# A nanobody against an anti-sigma factor antagonist

A single glutamate stood out in the binding site, the only charged residue in a mostly helical patch of nonpolar and neutral polar side chains. The target was an anti-sigma factor antagonist from Acidobacteriota, and the binder was a 113-residue nanobody. All structures and changes in binding described here were predicted, and none was measured.

Target sequence: MKITKRDHEGITILYPEGKITLGDGDQELGEAVRTVLEAGSRRIILNLSKVSYLDSSGVGELVGCYTSIKNKGGELRICGMNSRIFNLITMTSLHSVFDVKETEEESLAGF

Starting nanobody: EVQLVESGGGVVQPGGSLRLSCVASRISIRHRLFAWYRQTPGNQRDWLATITSRGYTLYADSVKGRFTVSRDNAKNTVYLQMNSLRPEDTALYYCRDLLELYWGQGTLVTVSS

A model of the two together, with the target as the first chain:
């Protein structure tokens, strides 16, 4: 799995690409978030527009990223979910916890 | 077939504590996410807490600080420790394997003086 990063006015935007599954992308996402937190980033956007699929490990890693960011006093916004991923977040009740936006522009607004 | 069996419910006075258990069979919980929900008559099930396979936890604001979710993979069991119980916590409590959509049968908790 490839993850690219942009910095936009103090906001870190991560762009994972592919699948986030057990043994395939889940650890890479967690490490990318840990790395930007260690570098001092506290406003983080995960843009999932190029993520095609999550399994249970992928969902668990999103929760882990959220808790790691919040424990360091940061904020996480998530955008770009396809309909399958959005439905998964809704049926796991995580939509009540995650700050989900439709677009990256919306995630940047007021961040 | 996967089965989830909740237990530990009962009648308790306000301010009391209960520990609920959710025992899974025919699967290992090791790589699975679990959550606790509760339901009162005529209402939809309310999400309370989630625990990931790596032990990360999330809580609804209504129970944060009073309830603790945990897991013991060796016993194939997920727990909900409920402290400082209030009458509004009276409900049928369910555990759920979040991604396979399996529900338990529920265990009743009644908080009354």
């Amino acid at each position: 799995m490839k993850i690219t990063k942009r910095d936009h006015e103090g906001i870190t935007i991560l762009y994972p690409e592919g699948k986030i599954t057990l043994g395939d992308g889940d650890q890479e996402l967690g490490e990318a978030v840990r790395t930007v937190l260690e570098a001092g980033s506290r406003r983080i956007i995960l843009n999932l527009s190029k993520v095609s699929y999550l399994d249970s490990s992928g969902v668990g890693e999103l929760v882990g990223c959220y808790t790691s960011i919040k424990n360091k006093g940061g904020e996480l916004r998530i955008c770009g979910m396809n309909s399958r991923i959005f439905n998964l977040i809704t049926m796991t009740s995580l939509h009540s916890v995650f700050d989900v936006k439709e677009t990256e522009e919306e995630s940047l607004a007021g961040f | 077939e996967v089965q989830l069996v909740e237990s530990g419910g009962g009648v308790v006075q306000p301010g009391g504590s209960l520990r609920l258990s959710c025992v899974a069979s025919r699967i290992s919980i090791r790589h699975r996410l679990f959550a606790w929900y509760r339901q009162t008559p005529g209402n939809q099930r309310d999400w309370l807490a989630t625990i990931t396979s790596r032990g990360y936890t999330l809580y609804a604001d209504s129970v944060k600080g009073r309830f603790t979710v945990s897991r013991d993979n060796a016993k194939n069991t997920v727990y909900l420790q409920m402290n400082s119980l209030r009458p509004e916590d009276t409900a049928l409590y369910y555990c759920r394997d979040l991604l396979e959509l399996y529900w338990g049968q529920g265990t009743l908790v009644t908080v009354s003086s």

Numbering runs sequentially along each chain, with no antibody scheme. In the starting model, the nanobody's CDR1 and CDR2 lay along the target helix carrying that glutamate, E61. CDR3 reached toward target L88, M91 and T92, while framework Y37 and W47 met target S93. Each round mutated the current lead, the best design up to that point, and was compared with it.

## Along the glutamate's helix and at the edge of CDR3

Round 1 combined L33P/Y56K. L33 in CDR1 had rested on target S56, V59 and G60, and Y56 in CDR2 had covered target G64. The result was a large predicted loss, with no reliable docked model. Glycines leave flat spots on a helix that broad side chains can cover, and either mutation might have spoiled that fit.

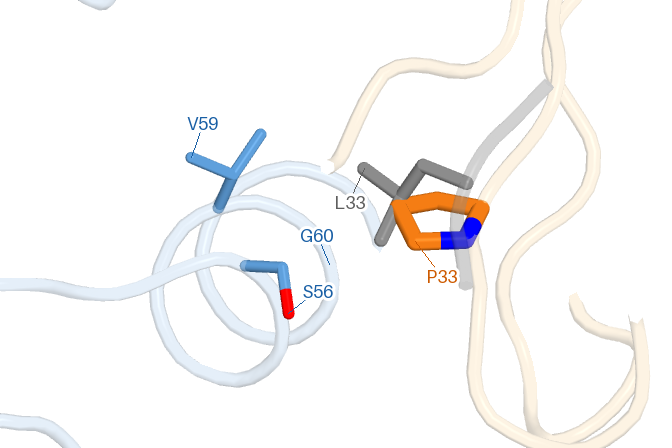
L33P near target S56, V59 and G60, with the old side chain gray, the new one orange and target residues blue. Only one of the repeated predictions is pictured each time, with dashes for its possible hydrogen bonds; a bond that most other predictions lack is treated as absent in the text.

Round 2 tried L101F in CDR3, where the leucine had made no consistent contact with the target. Computed binding was essentially unchanged, and the mutation was not kept. The ring reached target M91, but that contact apparently added little.

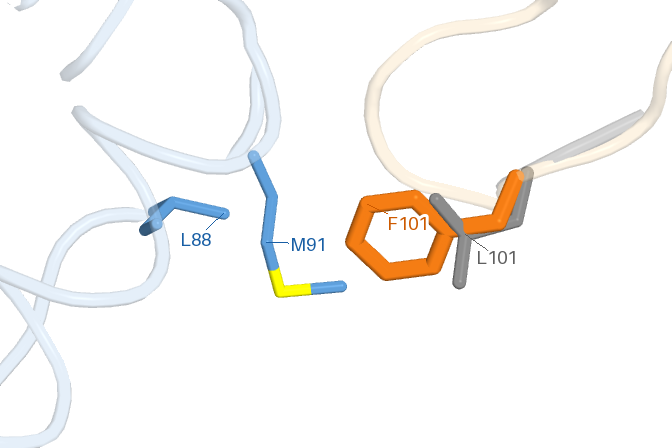
L101F beside target L88 and M91.

## The hydrophobic patch under CDR2

Round 3 made L58S. This CDR2 leucine had nestled against target V63, Y66 and V97. The variant ranked far lower and could not be placed with confidence. A small hydroxyl side chain was probably a poor cover for such a greasy patch.

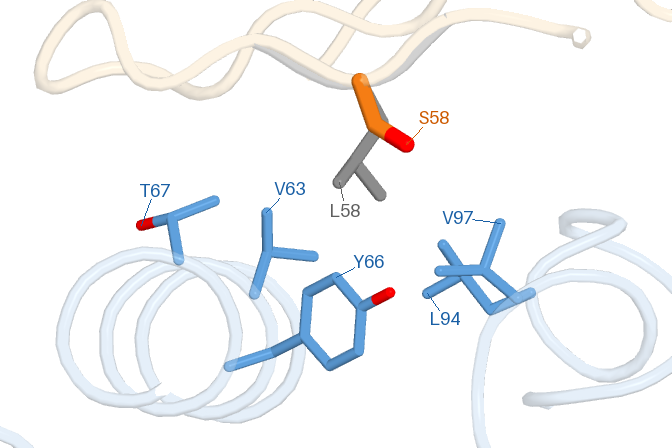
L58S, laid onto the earlier design's pose, with target V63, Y66, T67, L94 and V97.

In round 4, L58A put a methyl group in place of the leucine facing V63, Y66 and V97. Computed binding fell steeply, again without a dependable pose. Since alanine is nonpolar, the loss suggested that the patch needed reach as well as hydrophobicity.

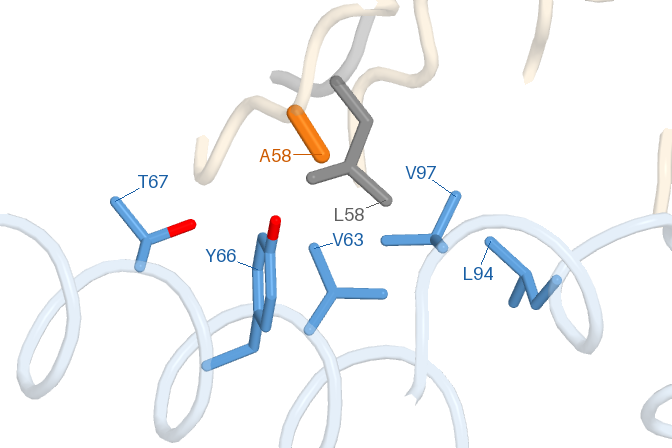
L58A facing target V63, Y66, T67, L94 and V97.

## CDR3 and its neighbors

Round 5 introduced L99V in CDR3, where the leucine had touched target S56 and L88. This gave a predicted gain, and the variant became the current lead. Valine kept S56 and gave up L88, so added contact did not explain the result. The shorter, branched side chain may have suited the loop better.

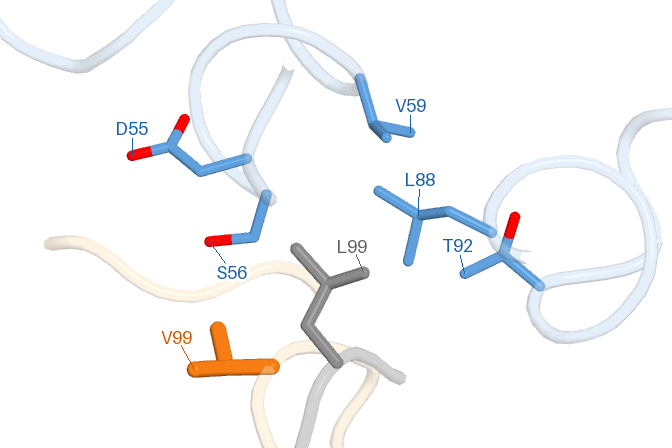
L99V among target D55, S56, V59, L88 and T92.

Round 6 paired L33I/L98F. L33 had spanned target S56, V59 and G60, while L98 in CDR3 had leaned on target T92. The pair was expected to hurt badly. I33 retained only V59, and F98 touched both V59 and T92. Isoleucine's branching may have fitted the helix poorly, or the ring may have crowded it; the round could not separate the two.

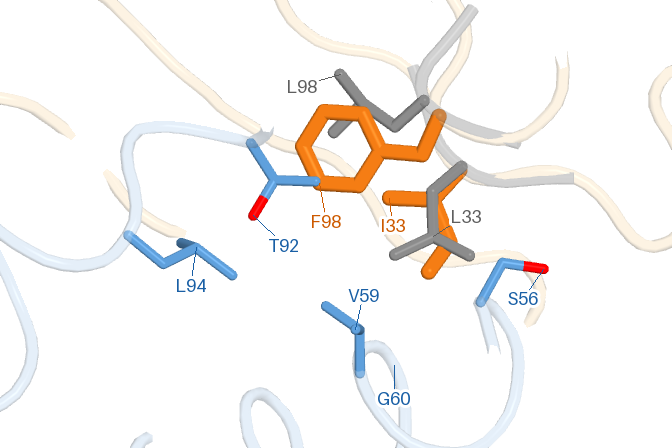
L33I/L98F with target S56, V59, G60, T92 and L94.

## The charged contact

Round 7 tested R54N, replacing the CDR2 arginine that had formed a salt bridge with target E61. Computed binding went down sharply. Asparagine made no lasting contact with the target, presumably because it had neither the length nor the charge to pair with the glutamate.

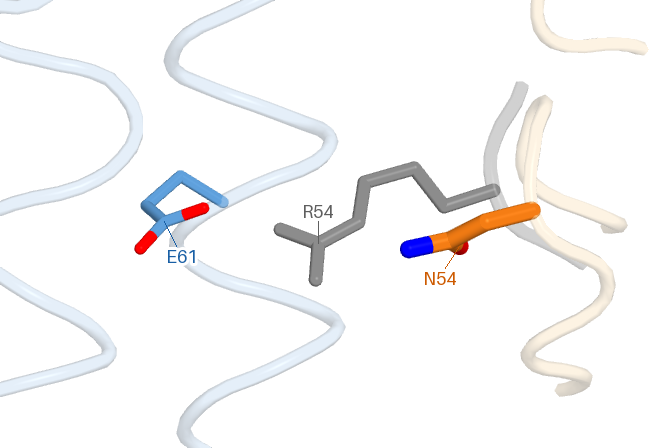
R54N opposite target E61.

## Around target M91 and T92

Round 8 returned to L101F, now alongside V99. In this background L101 already touched target M91. The variant ranked higher and became the current lead. The phenylalanine spread across target L88, M91 and T92, well beyond its reach in round 2. Shortening residue 99 had plausibly opened room near L88, making the ring's value depend on its neighbor.

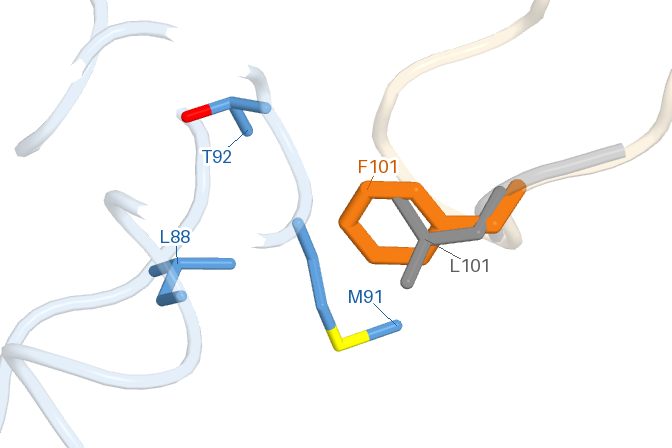
L101F against target L88, M91 and T92.

Round 9 made L98H, changing the leucine that lay on target T92. The ranking hardly moved, so leucine stayed. Histidine also sat on T92, while binder H31 picked up target L22 and binder L33 regained target G60. Position 98 apparently tolerated a more polar residue, and the added contacts brought no net predicted benefit.

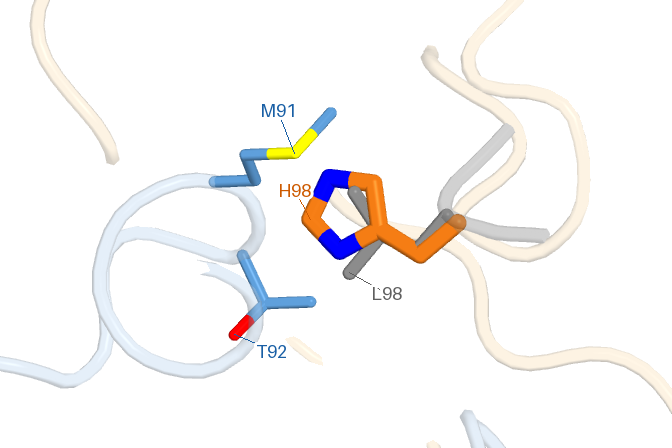
L98H beside target M91 and T92.

## Across CDR2 and CDR3

Round 10 combined L58Q/L98M, replacing the leucines on the target's V63, Y66 and V97 patch and on its T92. A large predicted loss followed, and no credible pose emerged. The earlier single mutations made a polar amide at 58 the likelier cause, although methionine was never tested alone.

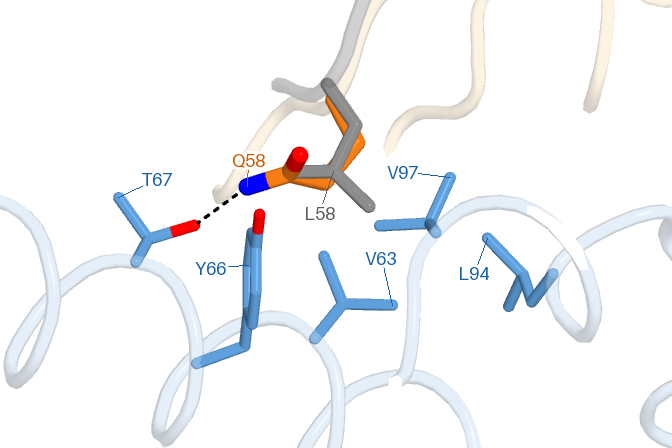
L58Q with target V63, Y66, T67, L94 and V97.

Round 11 brought Y56Q/L58W, exchanging the tyrosine over target G64 and the leucine on target V63, Y66 and V97. The design ranked far below the current lead, and its placement was uncertain. Losing the flat ring at 56, adding bulk at 58, or both could have disrupted the fit of CDR2.

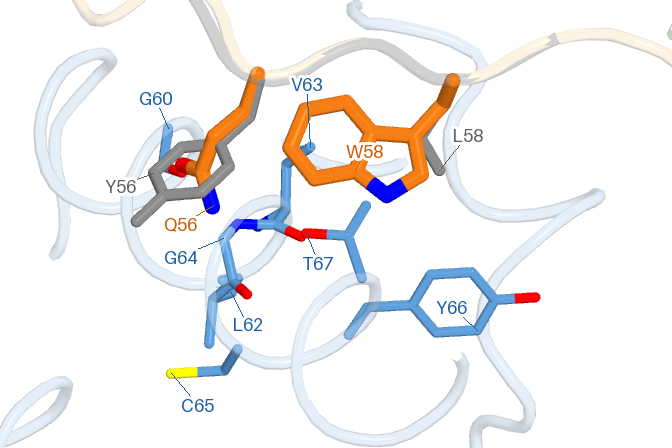
L58W/Y56Q, laid onto the earlier design's pose, along target G60 and L62 through T67.

Round 12 tried R54K/L98E. The arginine had paired with target E61, and the leucine had rested on target T92. Together they were expected to help, and both entered the current lead. Lysine preserved the salt bridge, while E98 only grazed target S56 and T92. Binder H31 gained target L22 and binder L33 gained target G60, but those contacts had also appeared in round 9 without benefit. The source of the gain remained unclear, and neither mutation could be credited alone.

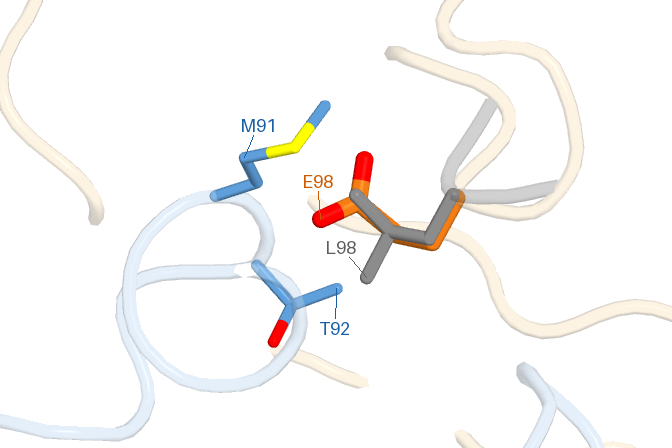
L98E near target M91 and T92.

Round 13 made L58W by itself, at the leucine covering target V63, Y66 and V97. Computed binding dropped heavily, with no trustworthy model of the complex. Tryptophan is hydrophobic but was probably too large for the space, so the patch seemed to select for shape too.

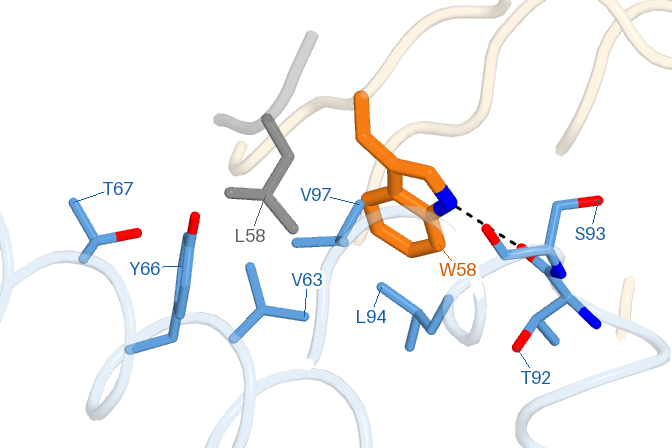
L58W amid target V63, Y66, T67, T92, S93, L94 and V97.

Round 14 combined L58A/V99A. L58 still occupied its hydrophobic patch, whereas V99 by now only brushed target S56. The variant ranked lower, though the drop was milder than in round 4 and a pose survived. A58 reached only V97, and A99 still skimmed S56. Binder Y56 gained target T67, while binder L33 lost target G60. Uncovering V63 and Y66 was the likely cost.

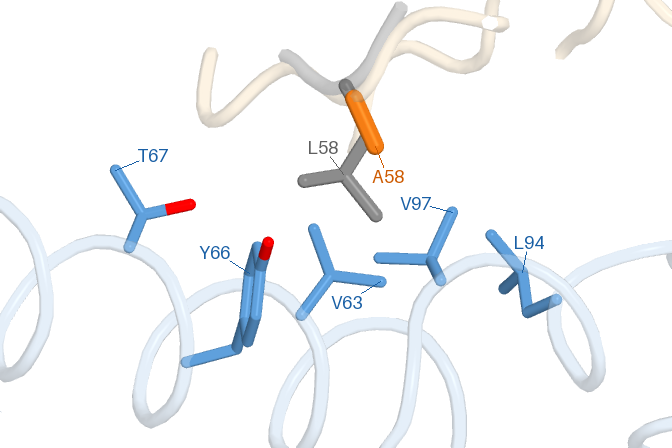
L58A near target V63, Y66, T67, L94 and V97.

## The target's backbone and the hydrophobic patch

Round 15 tested R96G. This CDR3 arginine had hydrogen-bonded to the backbone of target M91. The mutation brought a large predicted loss. Glycine made no stable contact, and the surrounding interface shifted: binder Y37 lost its hydrogen bond to target S93, F101 left target T92, and L33 left target G60. New hydrogen bonds, from L33's backbone to target S56 and from E98 to the backbone of target T92, did not compensate, nor did Y56 reaching target T67. The arginine probably helped hold the whole interface in register.

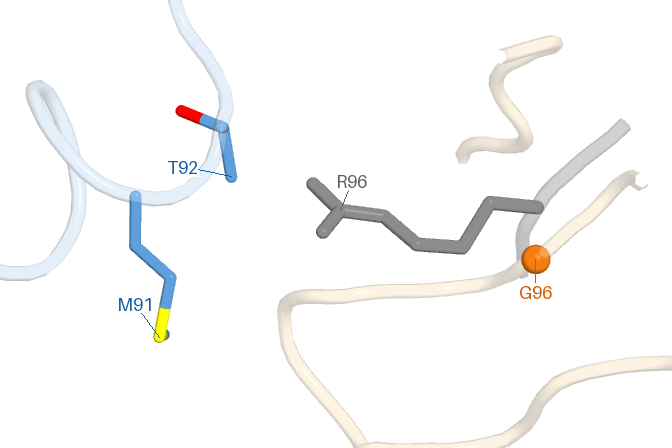
R96G opposite target M91 and T92.

Round 16 joined L58P/R96Y, replacing both the leucine on target V63, Y66 and V97 and the arginine bonded to target M91. Computed binding went far down, and the docking was unresolved. Proline could have distorted the backbone, and tyrosine would hardly mimic arginine's hydrogen bonding. Either might have sufficed.

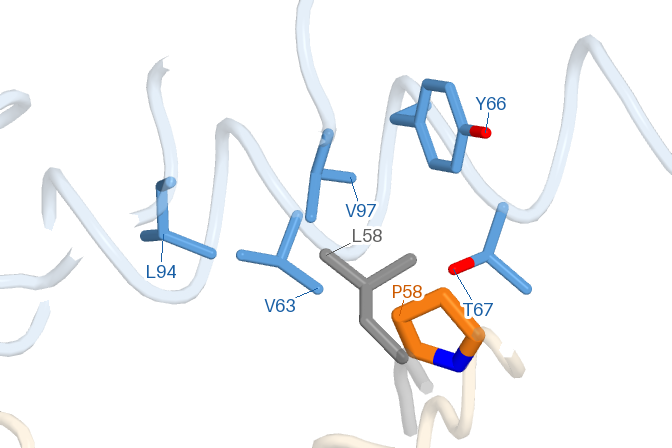
L58P facing target V63, Y66, T67, L94 and V97.

Round 17 tried L58W/V99A, changing the leucine on the hydrophobic patch and the valine lightly touching target S56. It ranked much lower and yielded no convincing pose. Trimming residue 99 did not rescue the tryptophan, which had caused a large predicted loss alone.

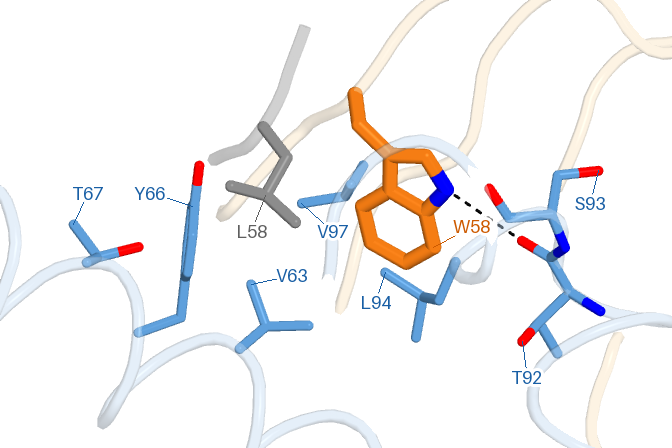
L58W with target V63, Y66, T67, T92, S93, L94 and V97.

## What the target wants

The best design overall came from round 12 and carried R54K/L98E/L99V/L101F. It ranked far higher than the start, with a confidently predicted interface.

Final nanobody: EVQLVESGGGVVQPGGSLRLSCVASRISIRHRLFAWYRQTPGNQRDWLATITSKGYTLYADSVKGRFTVSRDNAKNTVYLQMNSLRPEDTALYYCRDEVEFYWGQGTLVTVSS

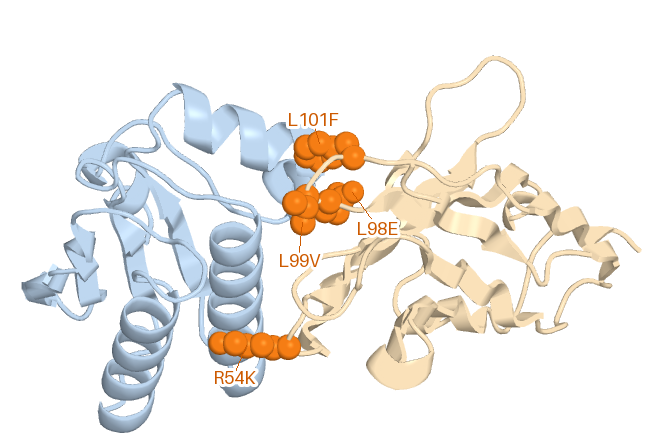
The final complex, with the target pale blue, the nanobody pale orange and side chains that differ from the start as orange spheres.

The predictions favored leucine at binder position 58, against target V63, Y66 and V97. They also favored a long, positive side chain at 54, either arginine or lysine, to meet target E61, and arginine at 96 to bond to the backbone of target M91. Phenylalanine at 101, over target M91 and T92, was expected to help once 99 was valine. Position 98 accepted polar residues and needed little contact.

Binder L33 and Y56 covered target G60 and G64. Keeping them looked prudent, although they were only ever mutated in pairs. Binder H31, Y37, W47 and T52 completed the interface but went untested.

The predictions argued most clearly against a small, polar or oversized residue at 58, against removing the charge at 54, and against stripping the side chain from 96. Extra contacts elsewhere did not make up for weakening these anchors.